Scientist: The target is a polyketide cyclase/dehydrase from Bacteroidota, possibly just one domain of it: MIATFFIYEQFEYDTNRTRNKNIGDMNIPINKNAPVQSSFNIYIDAPKEKVWGLLTNINDWPNWQSDITQAILNQDLGEGVAFKWKAGGLSFNSQIHTMIPEEKLGWTGNTIGAKAIHNWFLSSAGKGTEVYVEESLQGVFPNLFTGYFQKNLDKGVQKNLMELKLVSEK

The starting antibody Fv is: VH: QVQLVESGGVVVQPGGSLRLSCAASGFTFSDHAMHWVRQAPGKGLEWVSLILRFFNIEHYSDSVKGRFTISRDNSKNSLYLQMNSLRTEDTALYYCAKAKQDDLGQQYIDAWGQGTLVTVSS VL: QSVLTQPPSASGTPGQRVTISCSGSSAIIGDYGVNWYQHLPGTAPKLLIYSDNKRPSGVPDRFSGSKSGTSASLAISGLQSEDEADYYCAAQGGPQTAVFGGGTKLTVL

The two are predicted to dock like this:
């Protein structure tokens, strides 16, 4: 409930302001004041169309992301769409806040004791794709166990992009 | 042959500003993240800042955050460091450095310039 | 206050093997590749070792690197007078950051 309220406030505010904004902006940026933040970038030797297709096919995430045990999307993906997924023994309720095909994907998420903003950026780099991901975590558990969450997030974003690279370059 | 040539280091007073430049050649500049690293007199190496090749992403050490701004101009093969609110502890030889990623996507510096000396003194 | 700890000095005689250590936390040395740089006075630093134990082209094989747990080592076999320099270990201090050891001044006696 708290994460839904936070997402609603942030999404509504950004939507009201974005009609004339650069389409390259994220509707919800990561929280630069969050106790836990991480990012990673990698070059993927595959066209961005393929990388984007793999990233946005949420129902197939368990097939190539080793930490994901379940991912459920029950409608076409788009801004405002919710999905559920499980990773590392935690359950996540997430909602897309930004979707610019082959360029940007962002979602907010909620799990027990934590709230996340997760933003993906793709750009063509020659015949391949440069990918940048950033995430912020806040809430009771990131505040109490900052070092643990920071180490796990740093490893998680690296692993996530490495696995996307591996599946994309097949 | 990779070359990184820094310039702009001078003597400046505390509270002053200074812009450093780095001219790059011998590699495709736009394909690489770039660093600034500094060495205070009699001290070791200290990382200052990083700029990625895409997305206008910049990172700073805590010691310079809010005072220094890294930038790049890929059309001129040039890296810059704008230094504001300079302090005596910013006195150092400033190196431009080129990054690569290993097979795991982890970053390391593979080439350095010879540095440009910034002296912050009254 | 260095995230990576090196001895401030080391020494050896020509022909000997010298080892320079670098220690840090599991979040740094455990999770990230360790790199080694040689810095001769008045010159640009030079990469000797990256990703714990890999040598770039042009670096003699008498330089080697290793890592065990939270400790990394640079070994120089067949020590030569030209090896007299400062040596730095380095790693990412987290995503998108870098950290350096305090440096080791190697003297060839």
């Amino acid at each position: 409930m708290i994460a839904t309220f936070f997402i609603y406030e942030q999404f509504e505010y950004d939507t009201n302001r974005t009609r004339n904004k650069n389409i390259g902006d994220m509707n919800i940026p990561i929280n630069k004041n969050a106790p836990v933040q991480s990012s990673f970038n990698i070059y993927i030797d595959a066209p961005k169309e393929k990388v984007w297709g793999l990233l946005t096919n949420i129902n197939d995430w368990p097939n190539w992301q080793s930490d994901i045990t379940q991912a459920i999307l029950n409608q076409d993906l788009g801004e405002g769409v919710a999905f559920k997924w499980k990773a590392g023994g935690l359950s996540f309720n997430s909602q897309i806040h930004t979707m610019i095909p082959e360029e940007k994907l962002g979602w907010t998420g909620n799990t027990i004791g934590a709230k996340a903003i997760h933003n993906w950026f793709l750009s063509s780099a020659g015949k391949g794709t440069e990918v940048y991901v950033e995430e912020s975590l806040q809430g009771v558990f990131p505040n109490l166990f900052t070092g643990y969450f920071q180490k796990n997030l740093d490893k998680g974003v690296q692993k996530n992009l490495m696995e996307l690279k591996l599946v994309s370059e097949k | 042959q990779v070359q990184l040539v820094e310039s702009g280091g001078v003597v400046v007073q505390p509270g002053g500003s200074l812009r450093l430049s780095c001219a790059a050649s011998g590699f495709t500049f736009s394909d690489h993240a770039m660093h600034w690293v500094r060495q205070a007199p009699g001290k070791g190496l200290e990382w200052v800042s990083l700029i990625l090749r895409f997305f206008n992403i910049e990172h700073y050490s805590d010691s310079v955050k809010g005072r220094f701004t890294i930038s790049r101009d890929n059309s001129k093969n040039s890296l810059y460091l704008q230094m504001n609110s300079l302090r005596t502890e910013d006195t150092a030889l400033y190196y431009c450095a080129k990054a690569k990623q290993d097979d795991l996507g982890q970053q390391y510096i593979d080439a350095w310039g010879q540095g440009t000396l910034v002296t912050v003194s009254s | 206050q260095s995230v990576l700890t090196q001895p401030p000095s080391a020494s050896g005689t020509p022909g000997q093997r010298v080892t320079i250590s670098c220690s840090g936390s599991s979040a740094i040395i455990g999770d990230y590749g360790v790199n080694w740089y040689q810095h001769l006075p008045g010159t640009a630093p030079k990469l000797l070792i990256y990703s714990d134990n890999k040598r770039p082209s042009g670096v003699p094989d008498r330089f080697s690197g290793s890592k065990s747990g939270t400790s990394a080592s640079l070994a120089i076999s067949g020590l030569q007078s030209e090896d007299e320099a400062d040596y730095y270990c380095a790693a990412q201090g987290g995503p998108q950051t870098a950290v350096f050891g305090g440096g080791t001044k190697l003297t060839v006696l």

Where does it sit?

Colleague: Numbering runs sequentially along each chain; H: and L: mark the antibody's heavy and light chains, and unprefixed residues are the target's. CDR-H2 covers strand residues Phe121 to Ala125, Glu130 and Tyr132. CDR-H3 and CDR-L3 hydrogen-bond to Asn41, while the light chain also meets a helix at Lys151, Asp154, Lys155 and Gln158. All structures and binding outcomes here are predictions from a modeled interface, not measurements.

Scientist: Take H:F54H, H:I57V and L:D31N together. H:Phe54 rests on Ser123, Ala125 and Glu130, H:Ile57 on Tyr132, and L:Asp31 forms a salt bridge with Lys155.

Colleague: This mutant is predicted to be advantageous and becomes the parent, the design that further mutations build on. H:His54 keeps its neighbors and hydrogen-bonds to Ser123, H:Val57 and H:Phe55 both reach Ile23, and L:Asn31 trades the salt bridge for a hydrogen bond to Asp154. Histidine may suit that polar edge, but no single mutation can take the credit.

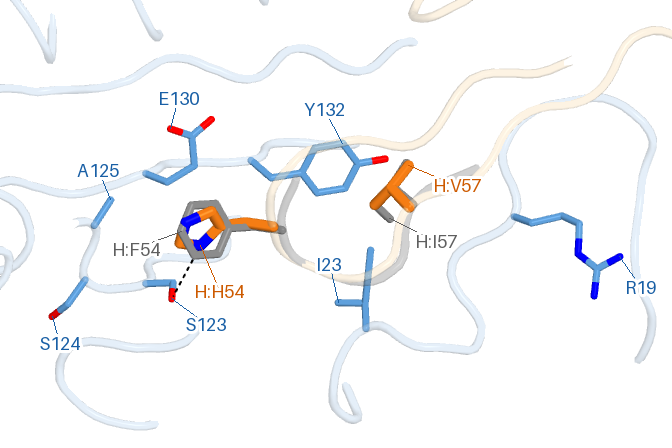
H:F54H and H:I57V near Ile23, Ser123, Glu130 and Tyr132, with old side chains gray, new ones orange and target residues blue. Dashes in these pictures mark polar contacts in a single prediction; the discussion ignores those that don't recur across predictions.

Scientist: What about L:P95M? The proline lies against Ser38, Ser39 and Asp154.

Colleague: It is computed to be favorable and is carried forward. Methionine lies along Gln37, Ser38 and Ser39, leaving Asp154. H:Gln101 and H:Gln107 gain hydrogen bonds to Asn41, and L:Gln96 gains one to Ser39, though H:Leu52 loses Asn41. A longer, flexible residue probably lets the loops settle against this strand.

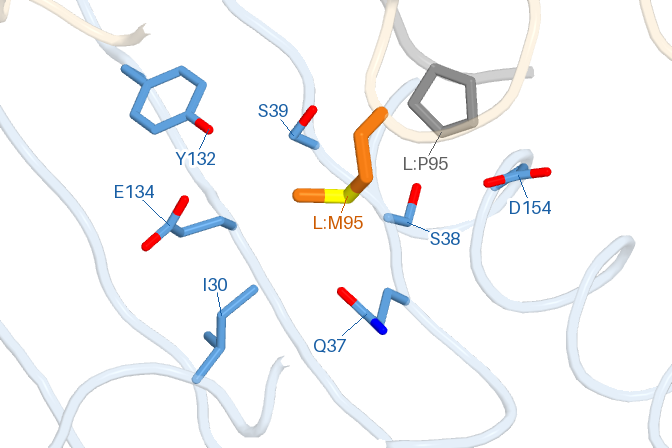
L:P95M beside Gln37, Ser38, Ser39 and Asp154.

Scientist: And H:A33S, H:L104V and L:G93E? H:Leu104 grazes Phe40 and Gln158; the others make no lasting contact.

Colleague: The combination is predicted to be advantageous, giving a new parent. The pose shifts: the H:Val104 backbone hydrogen-bonds to Gln158, and L:Met95 moves from Gln37 onto Phe40 and Asp154, while the newly gained bonds to Asn41 disappear. H:Ser33 and L:Glu93 still make no steady contact. Better seating against the helix may help, but the three contributions cannot be separated.

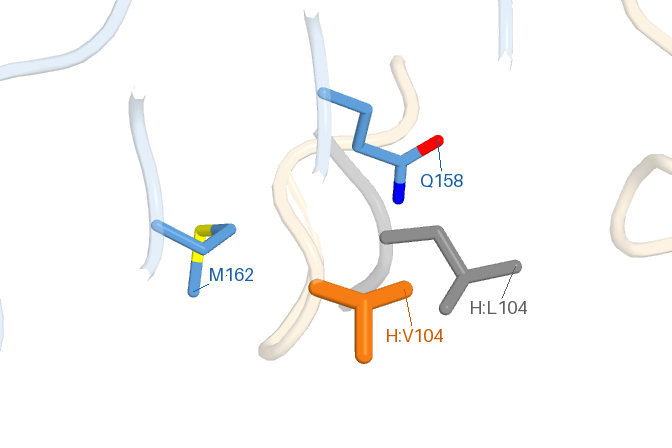
H:L104V beside Gln158 and Met162.

Scientist: L:Gln96 hydrogen-bonds to Asn41. How does L:Q96N fare?

Colleague: That is computed to be unfavorable, so the parent stays. Asparagine bonds to Ser39 instead. It keeps the amide but is one carbon shorter, probably too short for Asn41, and contacts gained elsewhere do not compensate.

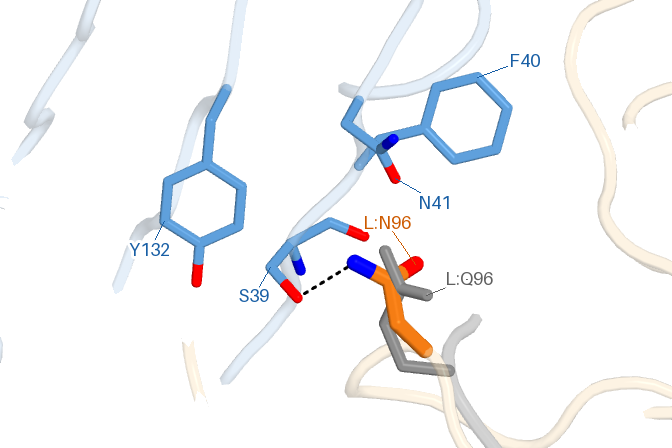
L:Q96N near Ser39 and Asn41.

Scientist: Consider L:M95G, where methionine sits against Phe40 and Asp154.

Colleague: The mutation is predicted to be damaging and is dropped. Glycine only brushes Ser39 and Asp154, the pose moves, and H:Val104 loses its bond to Gln158. Other hydrogen bonds form, but apparently cannot replace methionine's nonpolar packing.

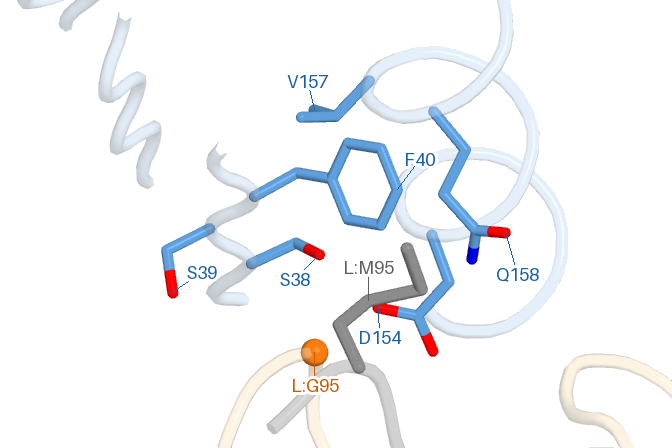
L:M95G near Ser39, Phe40 and Asp154.

Scientist: What does H:G105Y do? The glycine scarcely meets Phe40.

Colleague: It is predicted to be severely damaging. Tyrosine leans on Gln158 and H:Val104 reaches Ile42, but L:Met95 loses Asp154. Those contacts hardly explain so large a drop; perhaps CDR-H3 needs glycine's small size or backbone freedom.

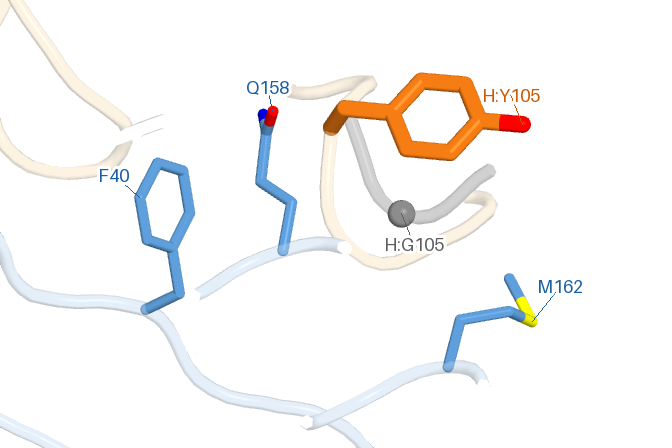
H:G105Y near Phe40, Gln158 and Met162.

Scientist: Suppose H:R53N, H:G105A and L:N31H come together. H:Arg53 salt-bridges to Glu130, H:Gly105 skims Phe40, and L:Asn31 now only brushes Lys151 and Lys155.

Colleague: This mutant is computed to be strongly unfavorable. Neutral H:Asn53 loses the salt bridge, and in a shifted pose L:Met95 leaves Phe40 and Asp154. H:Ala105 does contact Phe40 and Ile42, and L:His31 touches Lys155 and bonds to Gln158. Losing either the charge pair or the glycine could be responsible.

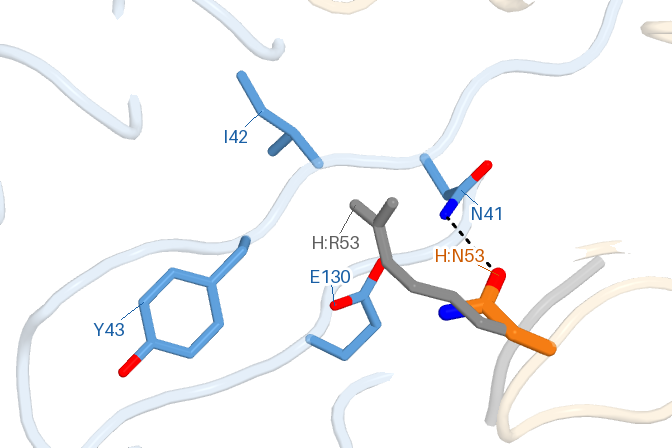
H:R53N near Asn41, Tyr43 and Glu130.

Scientist: How about H:G105S, L:N31Y and L:M95R? The first two positions touch the target lightly, while L:Met95 covers Phe40 and Asp154.

Colleague: Together they are predicted to be very damaging. L:Tyr31 packs and hydrogen-bonds along Asp154, Lys155 and Gln158, but H:Ser105 merely grazes Gln158, L:Arg95 turns to Gln37, and H:Val104 loses its backbone bond. The glycine and methionine are both plausible losses, since replacing either alone also hurts the prediction. New contacts need not mean a better interface.

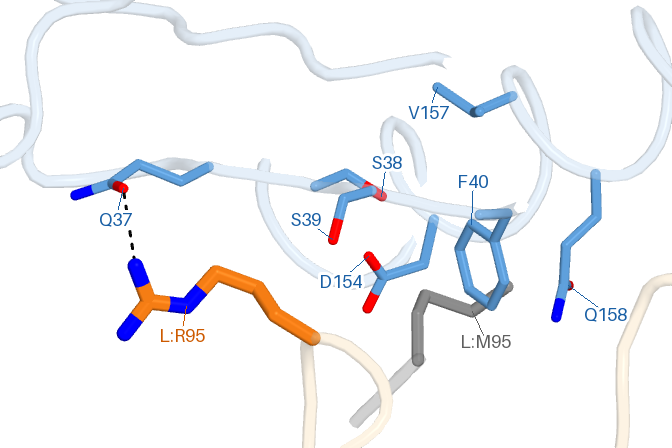
L:M95R near Gln37, Phe40 and Asp154.

Scientist: Take H:F55N, L:N31E and L:M95K. H:Phe55 nestles among Ile23, Phe121, Leu122, Ser123, Glu130, Val131 and Tyr132. L:Asn31 skims the helix lysines, and L:Met95 meets Phe40 and Asp154.

Colleague: The result is computed to be highly unfavorable, with no reliable placement of the antibody, so new contacts cannot be read. A small amide would probably fill the phenylalanine's largely hydrophobic site poorly, though the methionine is gone too.

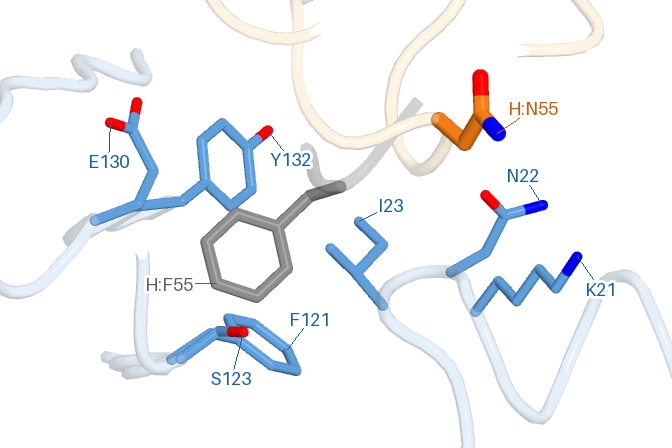
H:F55N overlaid on the parent's pose, near Ile23, Phe121 and Tyr132.

Scientist: And H:F55N with L:N31Q and L:G94P? H:Phe55 and L:Asn31 start from those same contacts, and L:Gly94 has no steady partner.

Colleague: This too is predicted to be severely damaging, and the binding geometry is again uncertain. L:Met95 is retained here, which adds suspicion to the loss of H:Phe55, although proline could also distort CDR-L3.

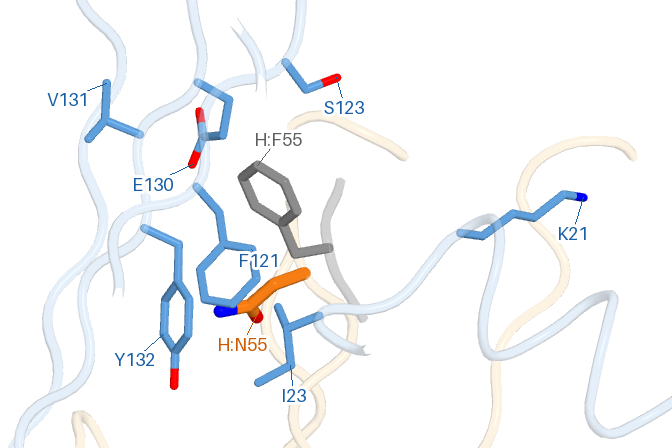
H:F55N superposed on the parent's pose, near Ile23, Val131 and Tyr132.

Scientist: What of H:F55S, H:V57A and L:Q96D? H:Phe55 and H:Val57 share Ile23 and Tyr132, and L:Gln96 bonds to Asn41.

Colleague: They are computed to be strongly unfavorable, and no trustworthy pose emerges. Shrinking both CDR-H2 residues presumably strips away hydrophobic packing, while aspartate, like asparagine, may fall short of Asn41.

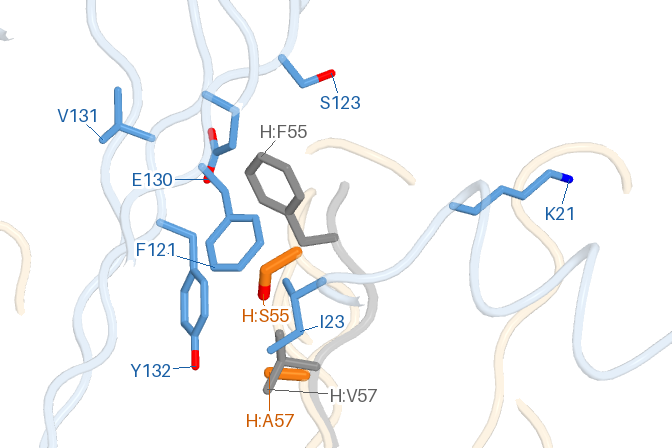
H:F55S and H:V57A placed on the parent's pose, near Ile23, Phe121 and Tyr132.

Scientist: H:His59 just brushes Ser39. What happens with H:H59Y?

Colleague: It is predicted to be tolerated, with essentially no change, and the parent is kept. Tyrosine hydrogen-bonds to Ser39 and Tyr132. Those bonds may simply replace ones to water, bringing little net gain.

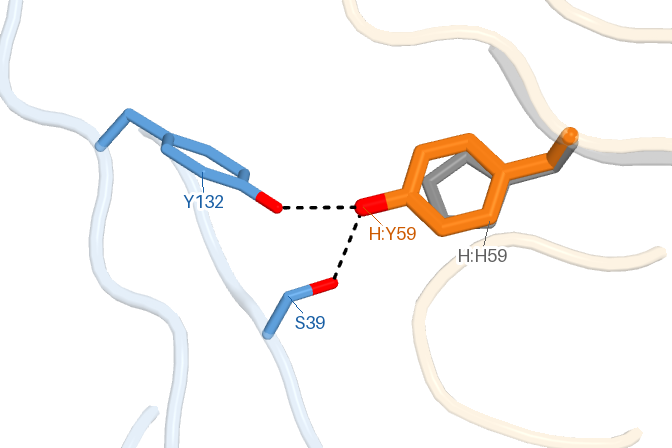
H:H59Y beside Ser39 and Tyr132.

Scientist: And H:L52I, where leucine touches Asn41 and Tyr132?

Colleague: That is computed to be about neutral and is not adopted. Isoleucine keeps Asn41 but loses Tyr132, while H:His54 gains a hydrogen bond to Glu130. The small changes may offset each other.

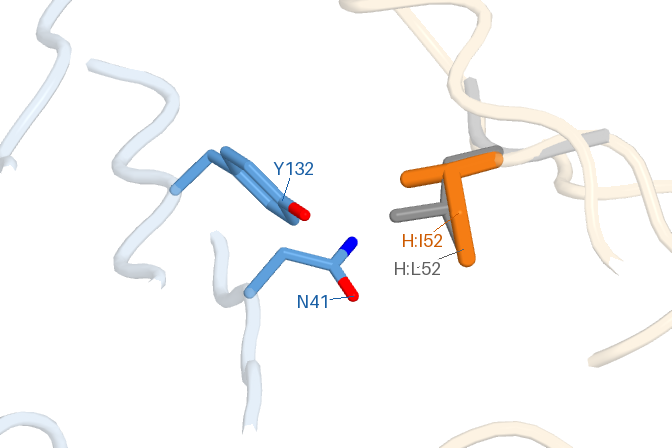
H:L52I beside Asn41 and Tyr132.

Scientist: Consider H:R53S, H:V57F and L:Q96Y. H:Arg53 pairs with Glu130, H:Val57 touches Ile23 and Tyr132, and L:Gln96 bonds to Asn41.

Colleague: The mutant is predicted to be severely damaging, and the model cannot place it with confidence. Serine cannot make the salt bridge, and the two aromatic rings may crowd their sites; any of these could contribute.

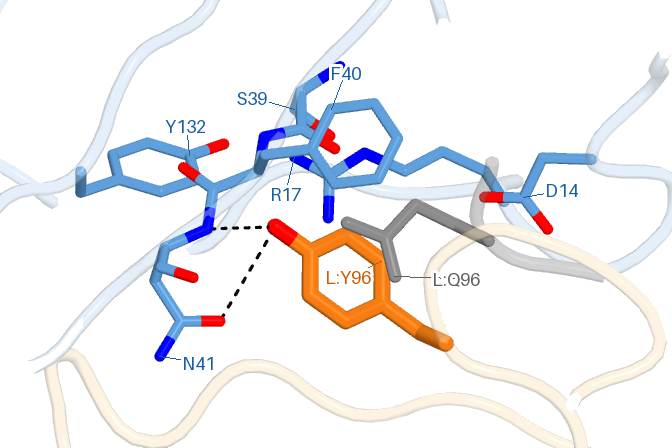
L:Q96Y overlaid on the parent's pose, near Ser39, Phe40 and Asn41.

Scientist: Which design comes out best overall?

Colleague: The parent carrying H:A33S, H:F54H, H:I57V, H:L104V, L:D31N, L:G93E and L:P95M. It is predicted to be far better than the start, with a confidently modeled interface. Its sequence is: VH: QVQLVESGGVVVQPGGSLRLSCAASGFTFSDHSMHWVRQAPGKGLEWVSLILRHFNVEHYSDSVKGRFTISRDNSKNSLYLQMNSLRTEDTALYYCAKAKQDDVGQQYIDAWGQGTLVTVSS VL: QSVLTQPPSASGTPGQRVTISCSGSSAIIGNYGVNWYQHLPGTAPKLLIYSDNKRPSGVPDRFSGSKSGTSASLAISGLQSEDEADYYCAAQEGMQTAVFGGGTKLTVL

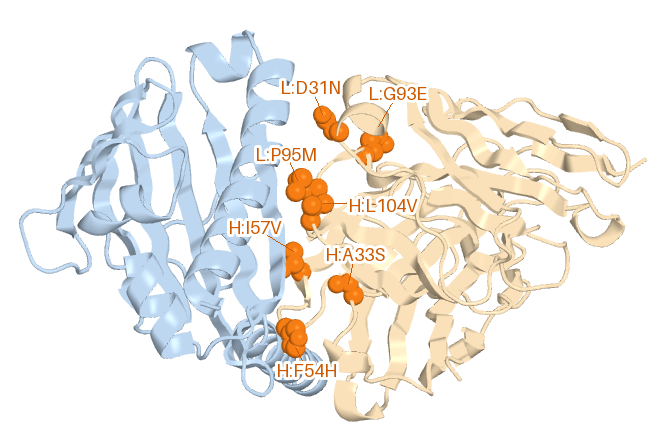
The final complex, with the target pale blue, the antibody pale orange and side chains differing from the start as orange spheres.

Scientist: So what does this target want from a binder?

Colleague: The predictions favor hydrophobic packing around Ile23, Phe121 and Tyr132, supplied by aromatic H:Phe55 and compact H:Val57, with positively charged H:Arg53 facing Glu130. Support for these comes from contacts and combined mutants. Single mutations favor a long nonpolar side chain at L:95, by Phe40 and Asp154, and glutamine's reach from L:96 to Asn41. The backbones of H:Val104 and the target's Asn41 also provide hydrogen bonds, to Gln158 and H:Gln101 respectively. H:52 and H:59 allow some variation. The predictions argue against replacing H:Gly105, making H:55 small and polar, removing the charge at H:53, or giving up established packing merely to add hydrogen bonds.